# Side-chain recognition between a minibinder and an anti-sigma factor antagonist

The target, a bacterial anti-sigma factor antagonist: MNPEVKVFQPSNILDSVSTASLSQDIDTALKSGVKQMLIDLQGVTFIDSSGLGGLVSSFKSVRSSGGNISLCSINEQPRMLLEITGIDQVFDIYPSQQEFAQNFAPST

The starting binder, 74 residues long: MKTKKEEAKEILKELEKGNLTEEEIILAFAEIAALLDGEPIDEEIIAMLKELAKKLPKKYQKAIEFILKELEKN

Backbone model:
């Protein structure tokens, strides 16, 4: 029931250029049959409006394919942007990859 | 042919109808912000945003204020 999870680790700034690259990687994973995805934002210190739009577009693509996409390890500026826009209520966000993995580990 | 400004106005009109879910509203504001990034200030869009701020629940006020501030930078 827990399909393979693909982790993406963008870095520096999420803007129109870097989100285009990330979207391409996500689309490749979708075509490979990956249904669970995690974007680790540990290395991302800044997201601008175009970068936010790109994340939203990827969210829609993954959800329309029957998959799910989550975020983790949010730094200060990205967290404030997501909170201000309300996107933190749309994405599932975890403190770390470890916390994310605990959500998909089967309970006995 | 639709401009980014015209697309943004269409989304704002959908928000005014009041038929969108909370998720759809949140996604709509993010789309508007991305469409208007780097665009010249449009007084009609500012007026539409201010009218939405009066109409929508208070929890969306920060998102509207964010977009208005981004427009002032252009």

The site was largely helical. On the target, nonpolar Leu52, Val56, Leu81, Ile84, Ile87 and Val90 lay alongside polar Ser49, Ser50 and Lys60. The binder met this surface with its second and fourth helices and a loop.

All structures and effects described here were computed predictions, untested by experiment. Each round made one or more swaps in the incumbent, the best binder so far, and was judged against it.

## Round 1

Binder Ala30 went to Tyr and Glu70 to Ser. The complex was predicted to be far looser. Ala30 had rested against target Leu52, while Glu70 had only grazed target Ser49. The variant could not be placed reliably. Crowding by the tyrosine ring was plausible, although the swaps were not separated.

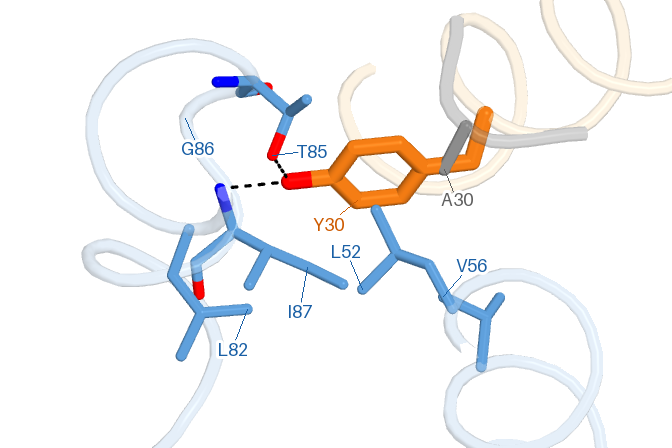
Ala30 to Tyr near target Leu52, Val56 and Ile87, with the old side chain gray, the new one orange and target residues blue. Each close-up shows one of several predicted models, with close polar atoms joined by dashes; the text goes by what most predictions agree on, which may be fewer bonds.

## Round 2

Binder Leu27 went to Phe and Glu31 to Lys. Predicted affinity declined steeply. Leu27 had lain against target Val56 and Val90, and Glu31 had formed a salt bridge with target Lys60. No dependable binding geometry emerged; ring bulk, charge repulsion or both may have been responsible.

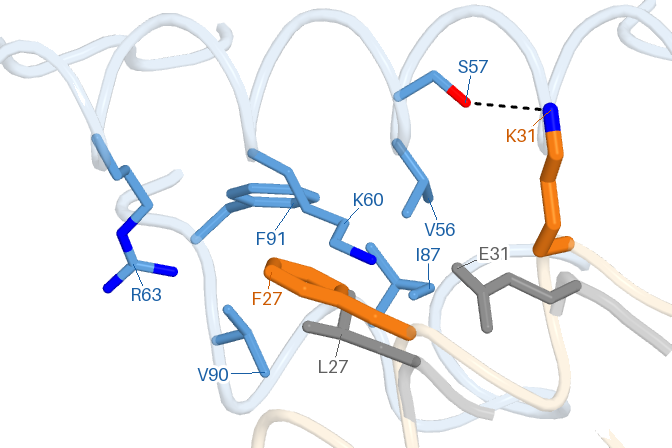
Leu27 to Phe and Glu31 to Lys, with target Val56, Lys60 and Val90.

## Round 3

Binder Leu27 went to Ala. In the model, this left the binder much worse at binding, with no well-defined position. A methyl group probably could not reach across target Val56 and Val90 as leucine had.

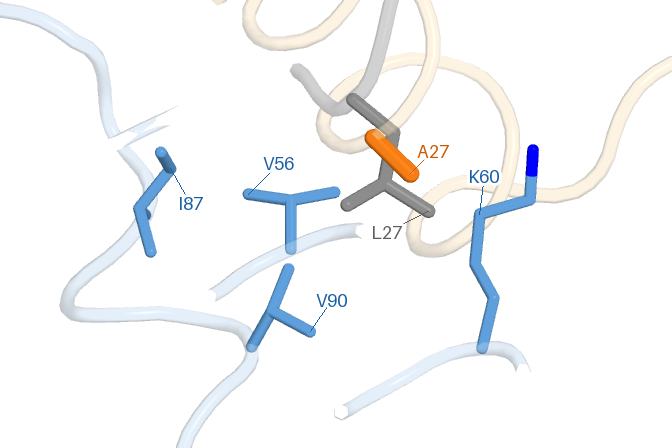
Leu27 to Ala, with target Val56, Ile87 and Val90.

## Round 4

Binder Glu22 went to Tyr and Leu27 to Glu. The complex was expected to be far looser, and its arrangement was uncertain. Glu22 had merely brushed target Gln89, so the likelier cause was a carboxylate replacing leucine beside the target's valines.

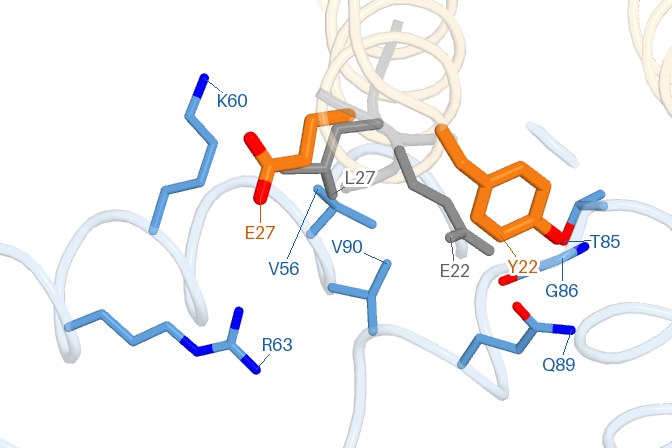
Leu27 to Glu and Glu22 to Tyr, with target Val56, Gln89 and Val90.

## Round 5

Binder Glu16 went to Ala and Glu70 to Lys. Computed affinity held about steady, and the starting design remained the incumbent. Position 16 had no lasting contact, and position 70 skimmed target Ser49 with either charge. Binder Leu27 gained contact with target Lys60, without evident benefit.

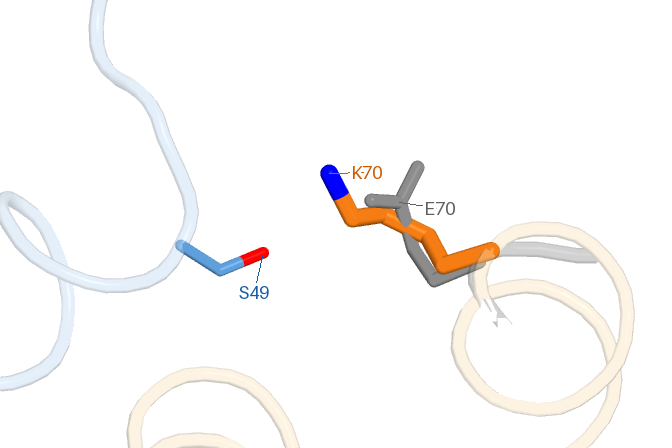
Glu70 to Lys beside target Ser49.

## Round 6

Binder Ala34 went to Gly, Asp37 to Ala and Lys62 to Arg. Modelled binding was better, and all three swaps were carried forward.

Gly34 kept light contact with target Ser49 and Gly53 and added Ser50. Loop residue 37 gave up its hydrogen bond to target Ser50 but nestled against both serines. On the fourth helix, Arg62 leaned on target Ile84, which lysine had scarcely reached. A closer fit may have explained the gain, though no swap could be credited alone.

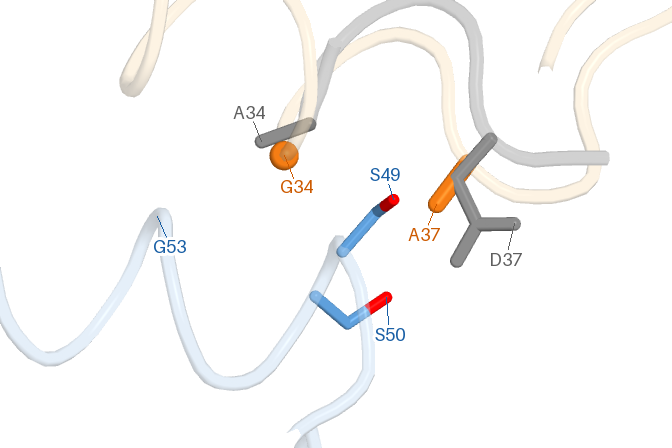
Asp37 to Ala and Ala34 to Gly, with target Ser49, Ser50 and Gly53.

## Round 7

Binder Leu27 went to Gln. The predicted complex was far looser and had no reliable geometry. In this incumbent, leucine touched target Phe59 as well as Val56 and Val90. Glutamine's similar size suggested that its polar amide was the difficulty.

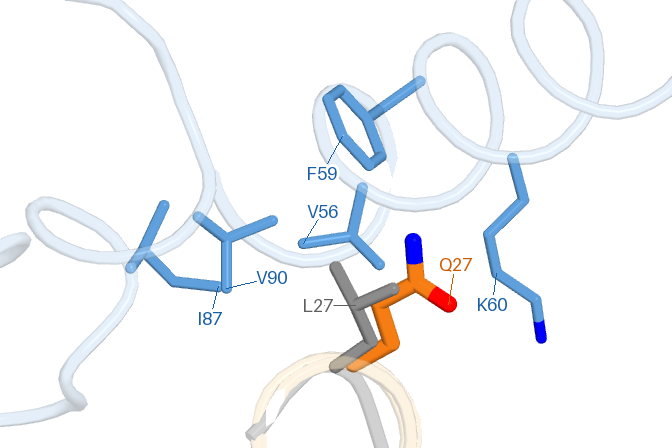
Leu27 to Gln, superimposed on the incumbent's pose, with target Val56, Phe59 and Val90.

## Round 8

Binder Leu27 went to Trp. Predicted affinity fell sharply. The indole kept leucine's partners and also reached target Ile87 and Phe91, so the contacts did not explain the loss. Accommodating so large a ring may have strained the fit.

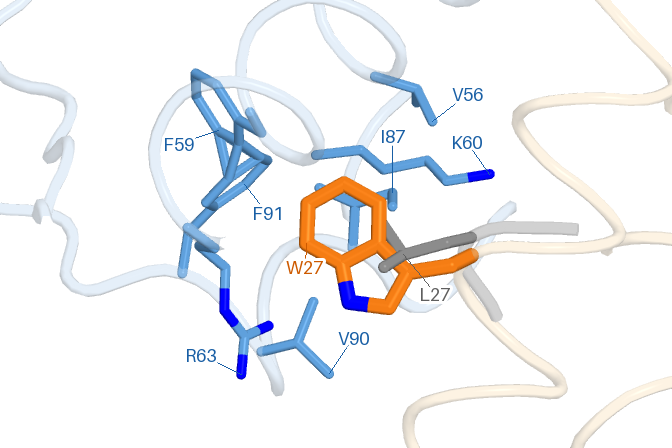
Leu27 to Trp among target Val56, Phe59, Ile87, Val90 and Phe91.

## Round 9

Binder Ala30 went to Val. In the model, binding became much worse. Valine retained target Leu52 and Ile87 and added Val56 and Thr85. Elsewhere, binder Ile26 gained target Gln89, while binder Ala37 lost both target serines. The branched side chain may have wedged the second helix out of position.

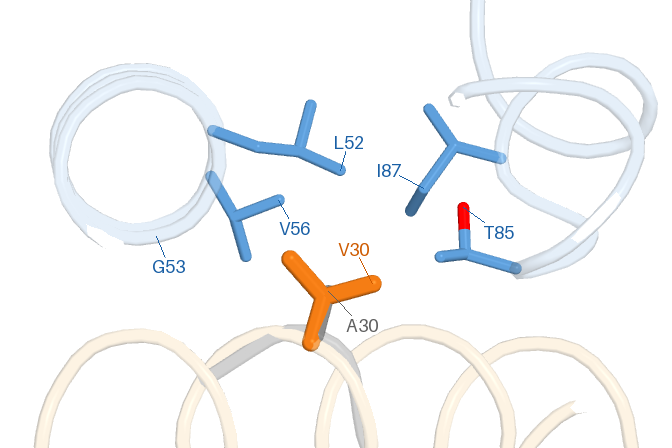
Ala30 to Val, with target Leu52, Val56, Thr85 and Ile87.

## Round 10

Binder Leu71 went to Phe. The complex was predicted to be tighter, and the variant became the incumbent.

Neither side chain made persistent contact with the target. Binder Ala63 recovered a backbone hydrogen bond to target Ile84, present in the starting design. Meanwhile, binder Ala37 left the target serines and binder Glu70 lost a hydrogen bond to target Ser49. The benefit was presumably indirect, perhaps a reseating of the fourth helix.

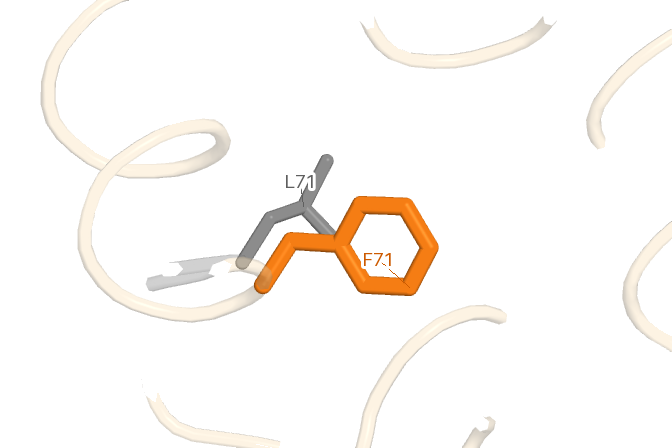
Leu71 to Phe, with no target residue near enough to draw.

## Round 11

Binder Leu27 went to Ala, Ala33 to Pro and Glu70 to Ala. Computed affinity dropped greatly, and no credible placement emerged. Ala33 and Glu70 had only brushed target Ser49. Shortening Leu27 had already been damaging alone, and proline may also have distorted the second helix.

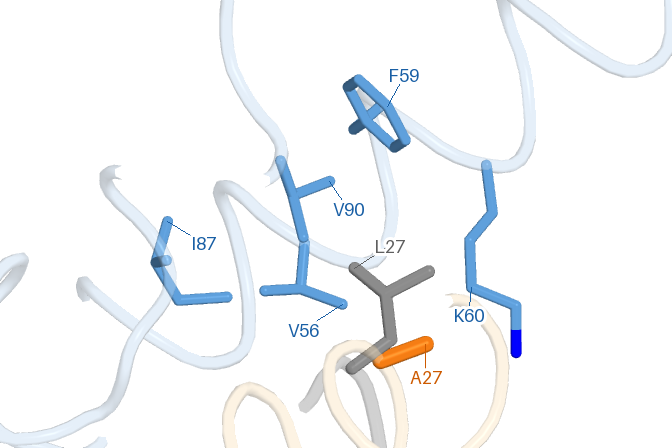
Leu27 to Ala, overlaid on the incumbent's pose, with target Val56, Phe59 and Val90.

## Round 12

Binder Gln61 went to His and Glu65 to Asn. Modelled binding appeared no better or worse, and neither swap was kept. Both fourth-helix positions lacked stable target contacts before and after.

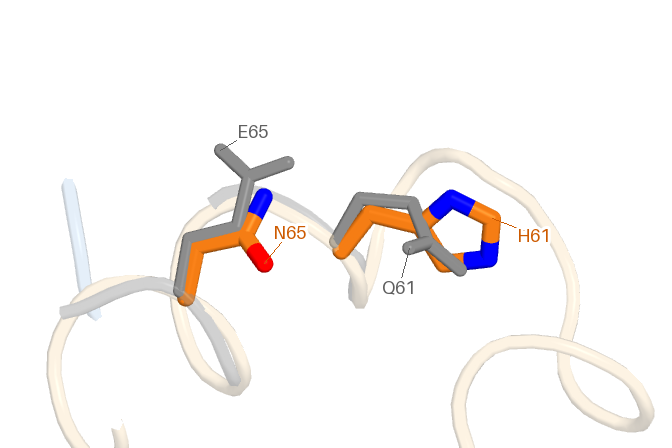
Gln61 to His and Glu65 to Asn, with no target residue close enough to show.

## Round 13

Binder Leu27 went to Glu, this time alone. The complex was expected to be looser. Glutamate kept target Val56, lost Phe59 and Val90, lay against Lys60 and formed a salt bridge with Arg63. The ion pair apparently did not repay the lost nonpolar contact.

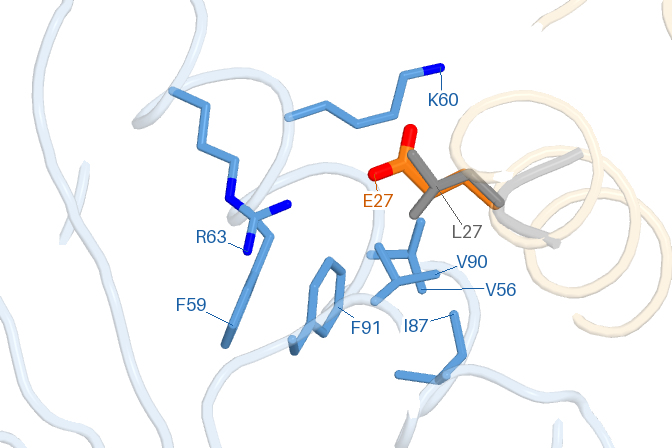
Leu27 to Glu, with target Val56, Phe59, Lys60, Arg63 and Val90.

## Round 14

Binder Ala30 went to Gly and Phe66 to Tyr. Predicted affinity improved, and both swaps entered the incumbent.

Where alanine had pressed on target Leu52 and Ile87, glycine lightly met Leu52, Gly53 and Val56. Phe66 had covered target Leu81, Ile84 and Thr85; tyrosine kept Leu81 and hydrogen-bonded to the backbone and side chain of target Ser49. Binder Ala37 returned to the target serines. The new hydroxyl may have anchored the ring while glycine made room, but their contributions were not separated.

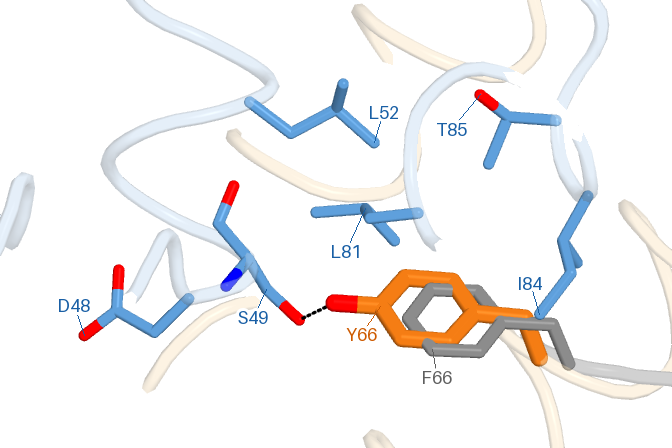
Phe66 to Tyr, with target Ser49, Leu81, Ile84 and Thr85.

## Round 15

Binder Glu22 and Glu70 both went to Lys. In the model, the pair made binding far worse. Position 22 progressed from a glancing contact to a hydrogen bond with target Gln89, and position 70 still grazed target Ser49. These contacts did not account for the loss. Lys70 had been tolerated in round 5, though in a different background.

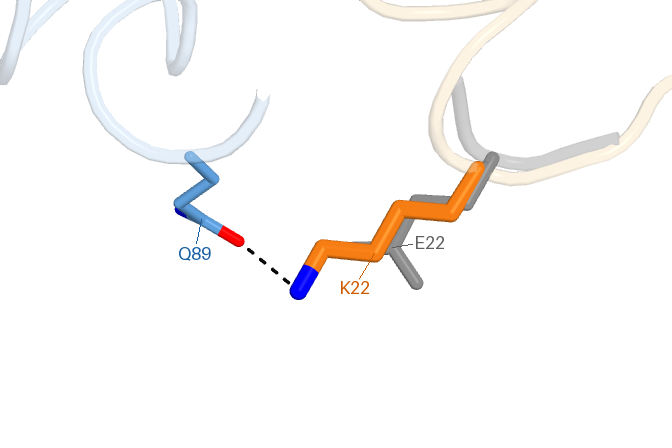
Glu22 to Lys beside target Gln89.

## Round 16

Binder Ile41 went to Pro. The predicted complex was about as tight as before, and the incumbent stood. Neither residue engaged the target consistently, and the loop seemed to accommodate proline.

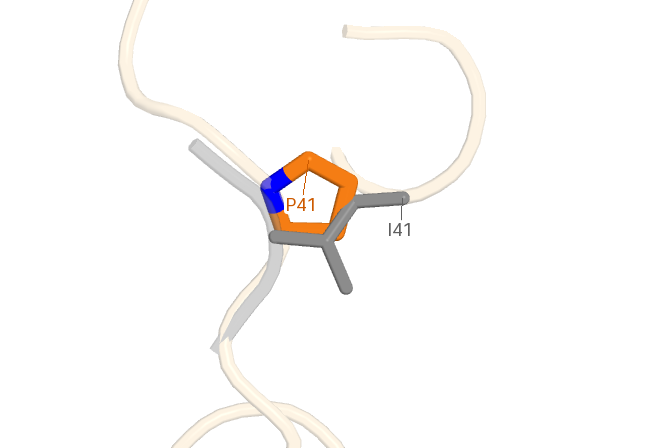
Ile41 to Pro, with no target residue within drawing range.

## Round 17

Binder Glu31 went to Leu. Computed affinity was essentially unchanged, so glutamate stayed. The salt bridge to target Lys60 gave way to packing against target Val56, Ser57 and Lys60, apparently an even exchange.

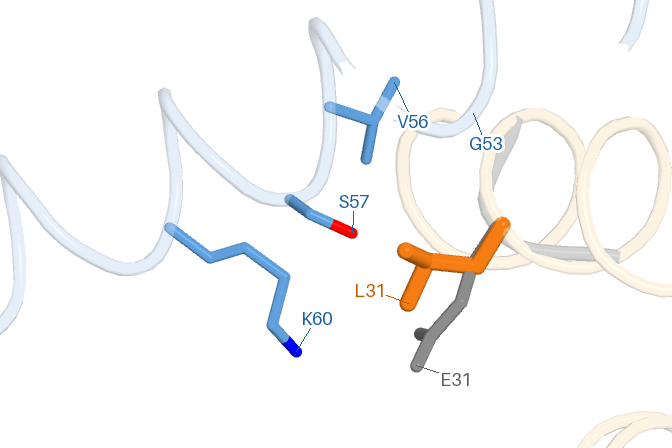
Glu31 to Leu, with target Val56, Ser57 and Lys60.

## Round 18

Binder Ala63 went to Leu. This left the modelled binder worse at binding. Contact with target Thr85 survived, but the backbone hydrogen bond to target Ile84 did not. The larger side chain probably held the two main chains apart.

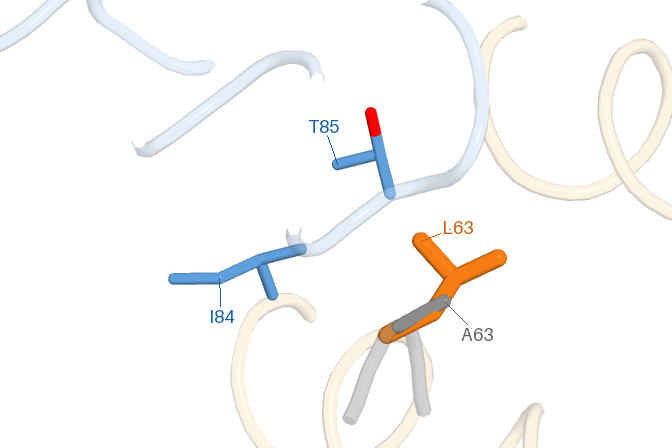
Ala63 to Leu, with target Ile84 and Thr85.

## The resulting design

The best design came from round 14 and was predicted to bind far better than the start. It carried Ala30 to Gly, Ala34 to Gly, Asp37 to Ala, Lys62 to Arg, Phe66 to Tyr and Leu71 to Phe.

Its sequence: MKTKKEEAKEILKELEKGNLTEEEIILAFGEIAGLLAGEPIDEEIIAMLKELAKKLPKKYQRAIEYILKEFEKN

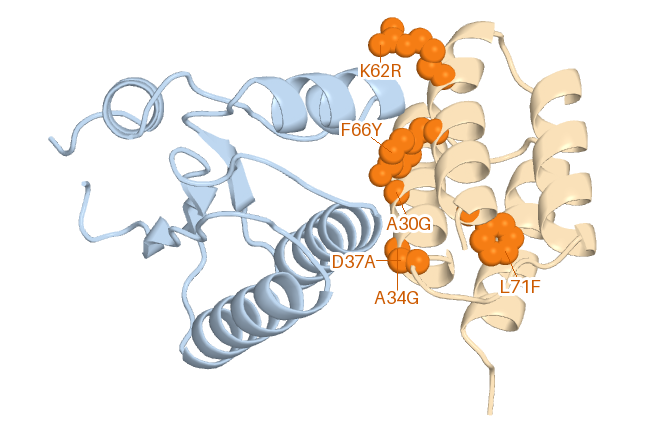
The final complex, with the target pale blue, the binder pale orange and side chains differing from the start as orange spheres.

## What the target wanted from a binder

On the binder's second helix, the predictions favored leucine at 27 against target Val56, Phe59 and Val90. Binder Glu23 and Ile26, never varied, also met target Val90. Position 31 accepted either glutamate or leucine beside target Lys60. Small residues were favored at binder positions 30, 34 and 37, along the target stretch from Ser49 to Val56, although each arrived with other swaps.

On the fourth helix, the predictions favored alanine at 63, with its backbone bond to target Ile84, and phenylalanine at 71, outside the interface. Binder Arg62 against target Ile84 and binder Tyr66 bridging target Ser49 and Leu81 both belonged to favorable combinations.

The predictions argued against smaller, polar or aromatic replacements for binder Leu27, added bulk at 30 or 63, and lysines at both 22 and 70. Added contacts alone were a poor guide: a side chain's size and polarity apparently had to match the surface it faced.